User: How does a small helical binder grip a surface that mixes greasy methionines and aromatic rings with charged side chains and exposed backbone? My target is a YchJ-like middle NTF2-like domain-containing protein from Polyangiaceae, and the binder has 66 residues.

Target: MAPARDCPCCSGLQYARCCAPYHRGEREAPTAEALMRSRFSAYARKESAYVFRTLHPEHEDKKRPEAKVLREIRDATSTLKFMRLDVLDRDGPDEAGVWHVLFHARVFEKGKNRSFIELSEFAHDGVGIRYRSGKQMPAAYVTDPAGLTIAAFRAMDP

Starting binder: SQLRLMREVGNPREWPRRQRPKFRRKAREILRRTGGRFSAAERQILAIIENVLGPEEFERIRREFQ

Modelled complex:
Amino acid sequence: MAPARDCPCCSGLQYARCCAPYHRGEREAPTAEALMRSRFSAYARKESAYVFRTLHPEHEDKKRPEAKVLREIRDATSTLKFMRLDVLDRDGPDEAGVWHVLFHARVFEKGKNRSFIELSEFAHDGVGIRYRSGKQMPAAYVTDPAGLTIAAFRAMDP
Amino acid sequence: SQLRLMREVGNPREWPRRQRPKFRRKAREILRRTGGRFSAAERQILAIIENVLGPEEFERIRREFQ
Repeated sequence: MAPARDCPCCSGLQYARCCAPYHRGEREAPTAEALMRSRFSAYARKESAYVFRTLHPEHEDKKRPEAKVLREIRDATSTLKFMRLDVLDRDGPDEAGVWHVLFHARVFEKGKNRSFIELSEFAHDGVGIRYRSGKQMPAAYVTDPAGLTIAAFRAMDP
Repeated sequence: SQLRLMREVGNPREWPRRQRPKFRRKAREILRRTGGRFSAAERQILAIIENVLGPEEFERIRREFQ
């Protein structure tokens, strides 16, 4: 049994000392990994405003009405259970100021396994590190995710 | 969005169907280039490709290089 007080981002820390200050707007996430973890815990805790606020201006959802995107986030999260997050690999920043994080998200929806592997892209927007885009594949096709690297994920180009 | 993509990726019929031609090409590329000597990363990639294509189709591709 994982204590309910543990941060859903699976950092091993309690929520109050991990992602809560980011969700409350008290601090900016200091790394791409911290931002990615804070977004995962925000999904798990239905912090929809934080999910939207941490999108990079270049993300396609920033080109749509905020209220509509927030409604979609709330609706989608009402049926999803965010069970675990494992960071598999990371790199950056490159010369363009871009970070990448490869992670495995264990997510279920009404008993169906929706788990996925994602290579996420992050960049600074002048205020903080933001989620810019991601490419996903179903986790079901990855027998042992623990050893998967960004290089391997890119080579598959899913 | 990231959540909409989760639901689309979770559709087991559509995602692998769209990816099959690319994964066939990737498998052939690795098999041709390495001549059967795979790094740990290449072994993992080929295992994932086999999971996507299925063992019968993957085996047919492997035979092209034997």

Reply: It has to cover nonpolar patches while replacing the hydrogen bonds that buried polar groups would otherwise make with water. Each step mutates the incumbent, the best binder so far, and is compared with it. All structures and binding effects here are computed estimates that only experiments could confirm.

User: Would the first step, Pro16 to Ala, disrupt binding to the target?

Reply: No, it is predicted to enhance binding, so it joins the incumbent. Either residue, in binder helix 2, rests against target Tyr141. Nearby, binder Pro12 gains packing with target Pro138 and Tyr141, and binder Trp15 with target Pro158. Removing a rigid proline may let this helix settle more closely.

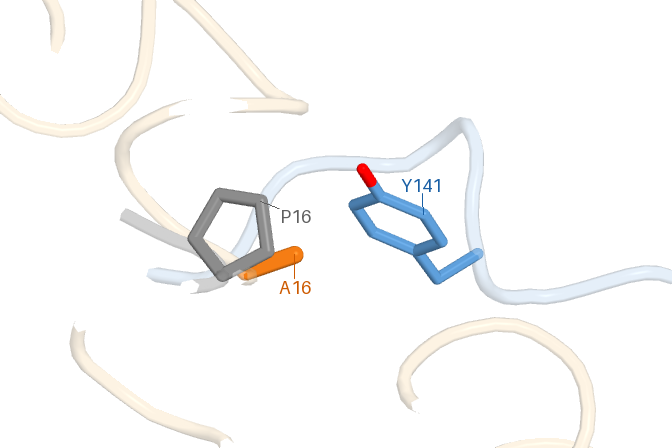
Pro16 to Ala beside target Tyr141, with the old side chain gray, the new one orange and the target blue. Each close-up shows one of several predicted models, with close polar atoms joined by dashes; some don't hold up in repeat predictions, and the text doesn't count them.

User: With Gly10 to Asp and Val52 to Met, would binding be weaker than the incumbent's, or stronger?

Reply: Weaker, the prediction says, so neither stays. Gly10, in helix 1, hydrogen-bonds through its backbone to target Arg114, whereas Asp packs there and forms a salt bridge. Met52, in helix 3, meets target Tyr141 as Val does. These reasonable-looking contacts do not explain the loss.

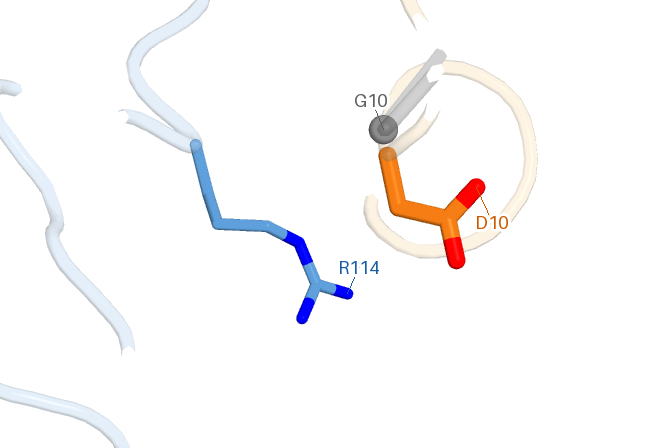
Gly10 to Asp beside target Arg114.

User: Is the Pro12 to Ser variant predicted to bind more strongly?

Reply: No, it appears comparable, and Pro12 remains. Ser preserves this helix 2 position's packing against target Pro138 and Tyr141 and its backbone hydrogen bond to the latter, suggesting that the proline ring is dispensable.

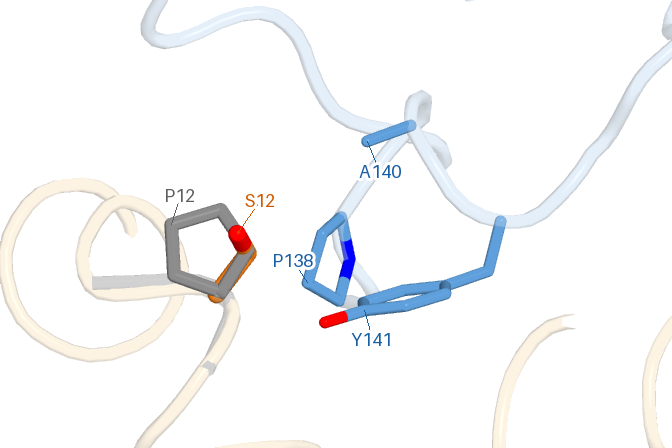
Pro12 to Ser with target Pro138, Ala140 and Tyr141.

User: Would Phe23 to Trp with Gln44 to Thr disrupt binding?

Reply: No, predicted binding looks undisturbed, and the incumbent stands. In helix 2, the larger ring reaches beyond target Met156 to Met137 and Pro158. In helix 3, Thr44 gives up glutamine's hydrogen bond to the target's Asp144 backbone and its packing against Leu148. Gain and loss may cancel, or both may be minor.

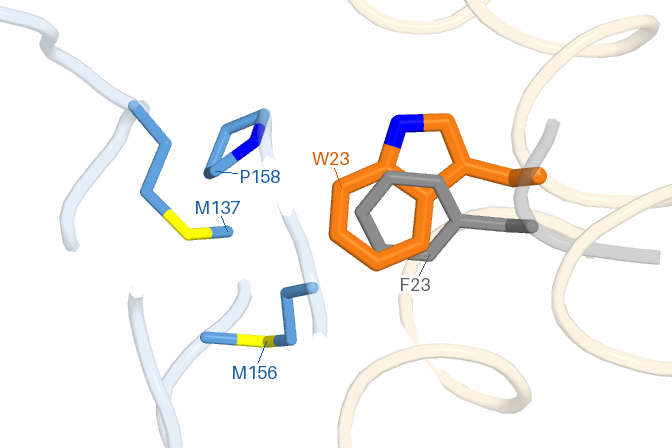
Phe23 to Trp with target Met137, Met156 and Pro158.

User: Would the Arg4 to Ala variant bind more weakly or more strongly?

Reply: Probably neither; the estimates are roughly equal, so Arg4 stays. Alanine removes a salt bridge from helix 1 to target Glu60 and makes no lasting contact itself. That charge pair seems to contribute little, as is common where water competes for the charges.

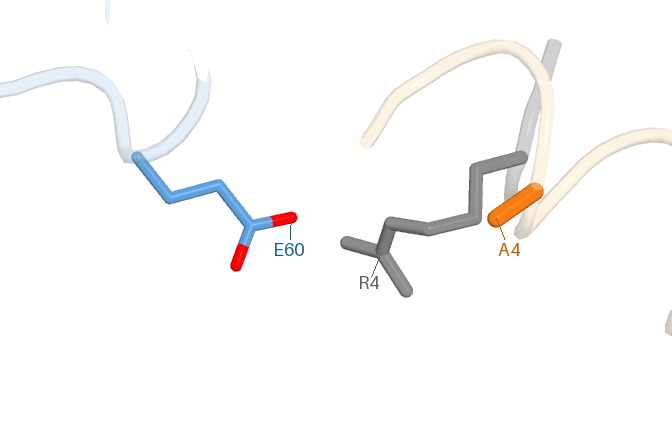
Arg4 to Ala beside target Glu60.

User: Is Phe23 to Tyr with Gln44 to Arg predicted to strengthen binding?

Reply: No, it looks about the same, and neither is adopted. Tyr23 keeps the contact with target Met156 and adds a hydrogen bond to its backbone. Arg44 still lies against target Leu148 and bonds to the target backbone at Pro145 as well as Asp144. The extra bonds may only repay the cost of shedding water.

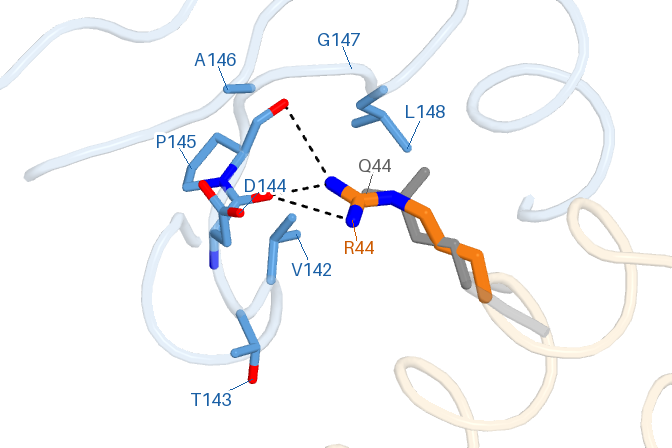
Gln44 to Arg with target residues Val142 through Leu148.

User: Would Leu5 to Gln with Ile45 to Thr disrupt binding?

Reply: No, modelled binding improves, and both enter the incumbent. In helix 1, Gln5 retains leucine's packing against target Gln136 and adds hydrogen bonds to the target backbone at Gly134 and Gln136. In helix 3, Ile45 lies against target Ala152 and Met156, while Thr bonds to the target's Ala152 backbone and touches Ala155 and Met156. Binder Ala41 also gains contact with target Ala151 and Ala152, although binder Arg4 and Lys26 lose polar links. Both new side chains seem to satisfy exposed backbone while still packing, but this step cannot divide the credit.

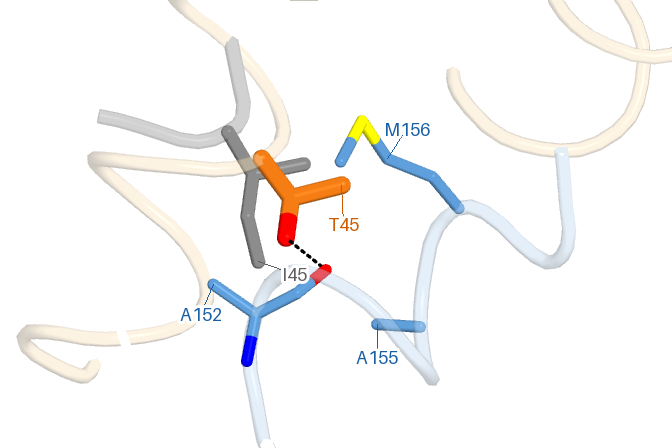
Ile45 to Thr with target Ala152, Ala155 and Met156.

User: Would Lys26 to Trp with Thr45 to Phe make binding weaker or stronger?

Reply: Much weaker, by prediction, so both are dropped. Position 26, in helix 2, only grazes the target with either residue. Phe45 contacts target Ala152 and Ala155 but loses threonine's hydrogen bond and its contact with target Met156, while binder Ala41 leaves target Ala151. The bulky ring may push the helices apart, though Trp26 could share the blame.

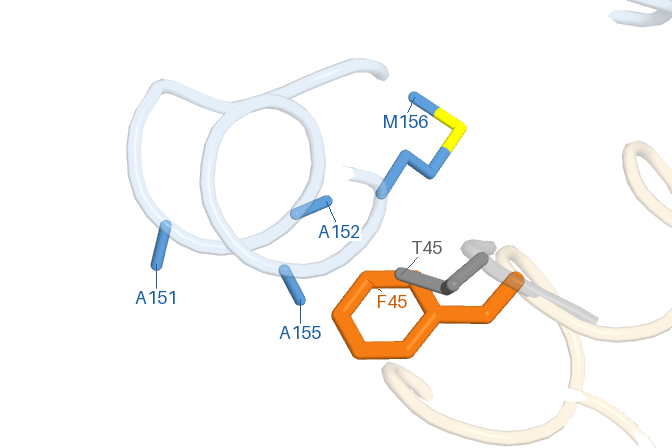
Thr45 to Phe with target Ala151, Ala152, Ala155 and Met156.

User: Is the Arg13 to Glu variant expected to bind more strongly?

Reply: No, it appears comparable, leaving Arg13 in place. Both side chains merely brush target Tyr141 from helix 2, which may be why reversing the charge matters so little.

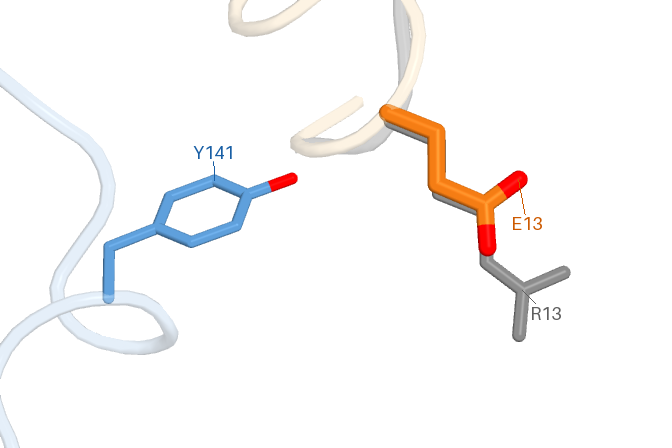
Arg13 to Glu near target Tyr141.

User: Would Arg13 to Phe with Ala16 to Gly disrupt binding?

Reply: No, computed binding holds steady, and the incumbent is unchanged. Phe13 stays as peripheral to target Tyr141 as arginine, and Gly16 loses most of alanine's contact with that ring. This fits the idea that the earlier gain at position 16 comes more from removing proline than from alanine's methyl group.

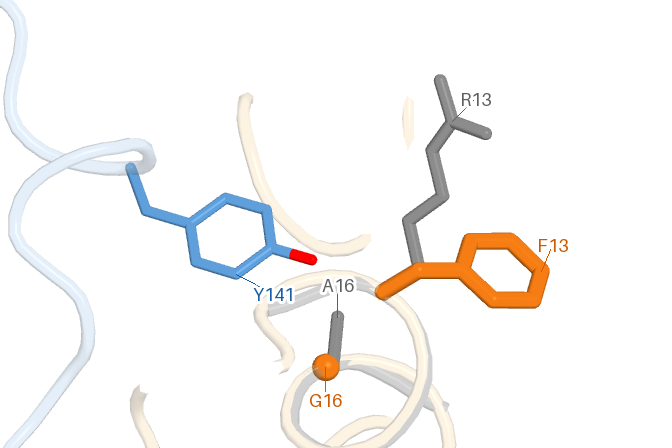
Ala16 to Gly and Arg13 to Phe around target Tyr141.

User: Would a variant with Gln5 to Leu and Val9 to Ala bind more weakly or more strongly?

Reply: More weakly, according to the prediction, so it is set aside. Leu5 still touches target Gln136, but its side chain cannot hydrogen-bond to the strand's backbone. Further along helix 1, Ala9 keeps target Met137 and Pro138 but loses valine's reach to Phe116 and Gln136. Either loss could matter.

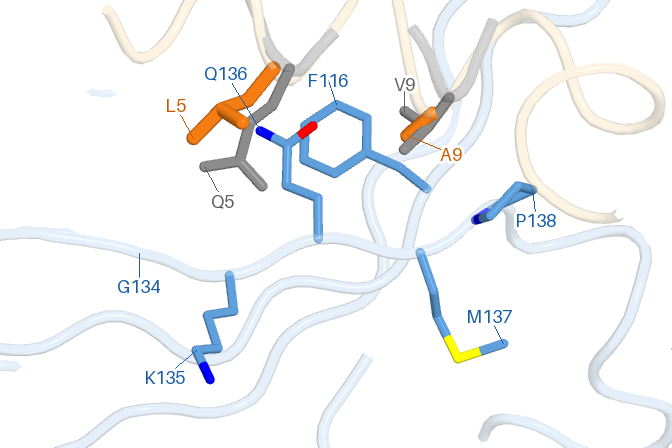
Val9 to Ala and Gln5 to Leu with target Phe116 and Gly134 through Pro138.

User: Is Gln5 to Trp with Gln44 to Val predicted to bind more strongly?

Reply: No, it appears to bind more weakly, and both glutamines stay. Trp5 spreads over target Phe116, Gln136, Met137 and Pro138 but forfeits the bonds to backbone. In this incumbent, Gln44 hydrogen-bonds to target Gly147 and Thr149, whereas Val keeps only packing against target Ala152. Added nonpolar contact apparently cannot replace the polar links this pair removes.

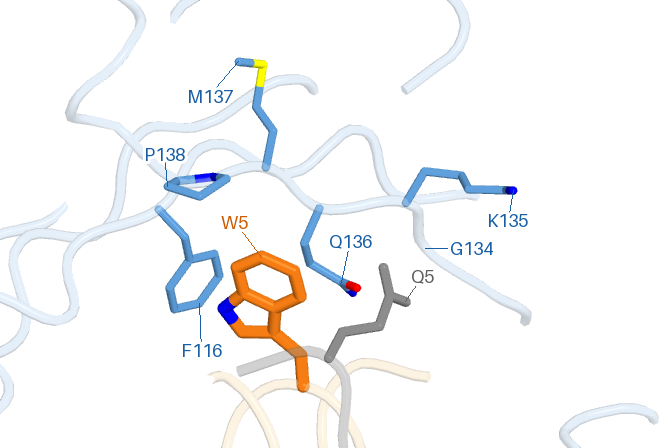
Gln5 to Trp with target Phe116 and Gly134 through Pro138.

User: Would Trp15 to Leu with Gln44 to Asn disrupt binding?

Reply: Yes, binding is predicted to suffer, so neither is kept. Trp15 spans target Met137, Pro138, Tyr141 and Pro158 from helix 2, while Leu reaches only Pro138. Asn44, one carbon shorter than glutamine, loses the hydrogen bonds to target Gly147 and Thr149. Reduced reach at either position is a plausible cause.

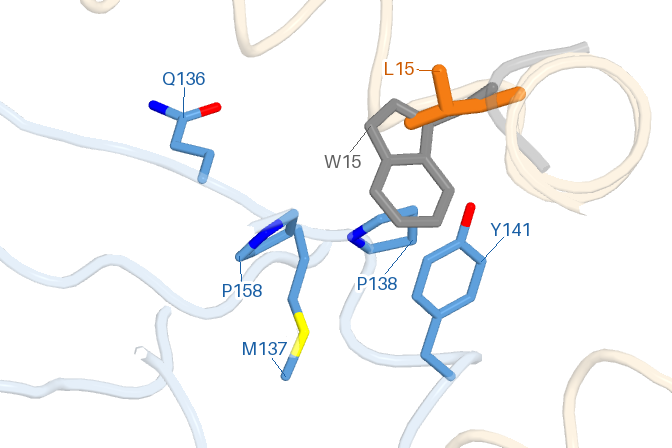
Trp15 to Leu with target Met137, Pro138, Tyr141 and Pro158.

User: Would Gly10 to Ser with Ala41 to Lys weaken or strengthen binding?

Reply: Weaker binding is expected, and the incumbent holds. Ser10 keeps the backbone bond to target Arg114 and adds packing. In helix 3, Ala41 nestles against target Ala151 and Ala152, which Lys hardly engages, and binder Gln44 loses a hydrogen bond to target Thr149. Lysine may be too long here, but its effect is not separated from serine's.

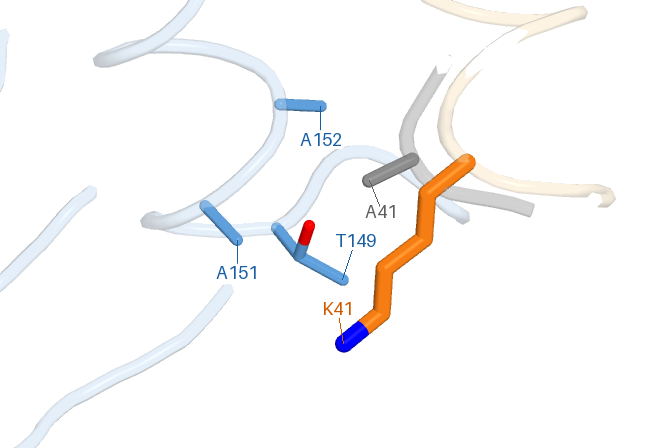
Ala41 to Lys with target Thr149, Ala151 and Ala152.

User: Is Gly10 to Val alone predicted to bind more strongly?

Reply: No, it appears weaker, so Gly10 remains. Val keeps the backbone bond and leans on target Arg114, but binder Met6 trades target Phe82 for Leu80, binder Val9 leaves target Phe116, and binder Gln2 loses its bond to target Tyr131. A side chain here may shift helix 1 or disfavor a backbone shape open to glycine. That would also fit the Asp and Ser variants, though each has a second mutation.

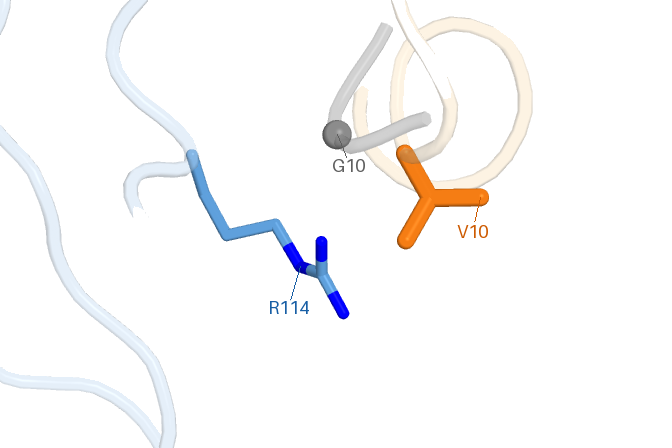
Gly10 to Val beside target Arg114.

User: Would Lys26 to Arg disrupt binding?

Reply: No, modelled binding is essentially unchanged, and Lys26 is retained. Where lysine skims the surface, arginine contacts target Met156 and forms a salt bridge with target Asp157. Binder Gln2 meanwhile loses its bond to target Tyr131. The new bridge may be offset, or simply worth little at the rim.

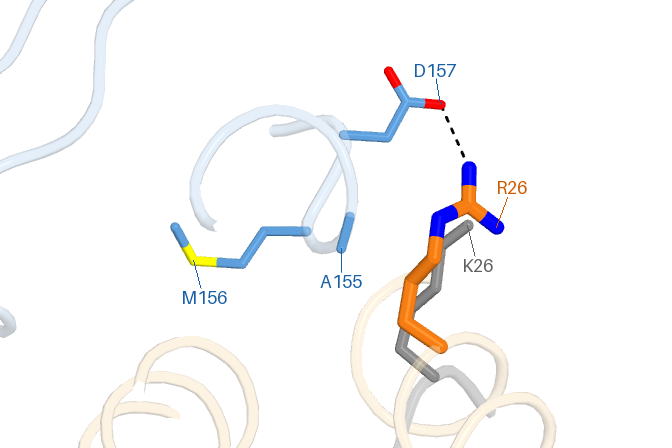
Lys26 to Arg with target Ala155, Met156 and Asp157.

User: Would Gln2 to Arg with Pro12 to Leu bind more weakly or more strongly?

Reply: More weakly, as computed, so neither is carried forward. Gln2, in helix 1, hydrogen-bonds to target Arg39, Tyr43, Glu118, Tyr131 and Gln136. Arg forms a salt bridge with target Glu118 but loses much of that network and brings positive charge close to target Arg39. Leu12 preserves proline's contacts, so position 2 is the likelier cause, though it is not isolated.

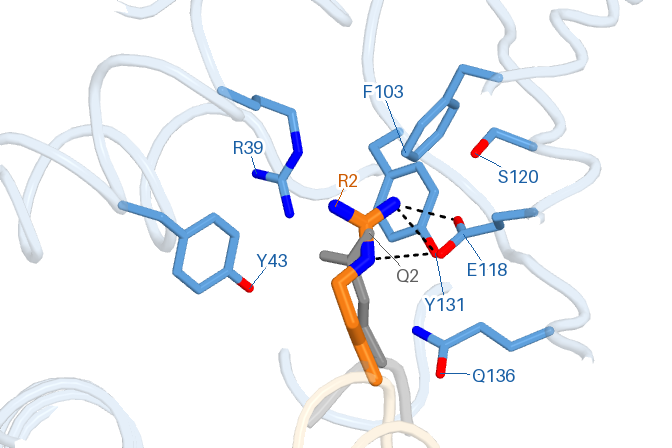
Gln2 to Arg with target Arg39, Tyr43, Glu118, Tyr131 and Gln136.

User: Which design comes out best overall?

Reply: The one carrying Pro16 to Ala, Leu5 to Gln and Ile45 to Thr. It is predicted to bind far better than the start, with a confidently modelled interface.

Its sequence: SQLRQMREVGNPREWARRQRPKFRRKAREILRRTGGRFSAAERQTLAIIENVLGPEEFERIRREFQ

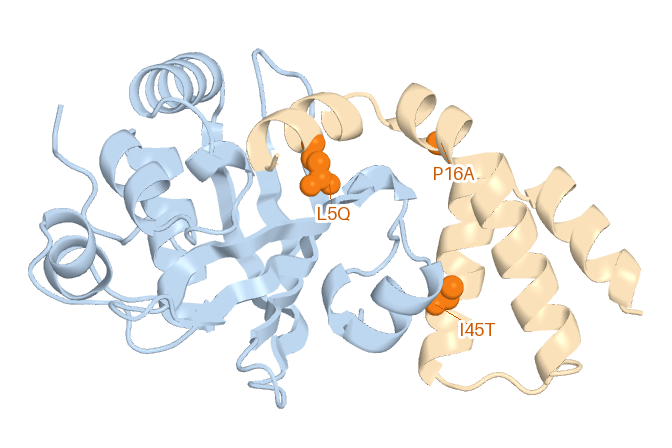
The whole final complex, with the target pale blue, the binder pale orange and side chains that differ from the start as orange spheres.

User: So what does this target want from a binder?

Reply: The predictions favor neutral polar side chains that fit their hydrogen-bond partners: binder Gln2 among target Arg39, Tyr43 and Glu118, and binder Gln5 and Thr45 against exposed target backbone. Binder Gln44 is less certain, since paired mutations there are neutral before Gln5 and Thr45 arrive and unfavorable afterward.

They also favor keeping the nonpolar contacts: binder Val9 and the broad Trp15 ring over target Met137 and Pro138, and a small Ala41 against the target helix. Binder Leu3, Met6 and Ile48 supply further packing, though no step tests them. Glycine suits binder position 10, and alanine is preferred to proline at 16.

Variants with bulk at binder positions 41 or 45, a hydrophobe at 5 or positive charge at 2 fare worse, although that evidence comes from paired mutations. Changing charges or salt bridges at binder positions 4, 13 and 26 makes little predicted difference.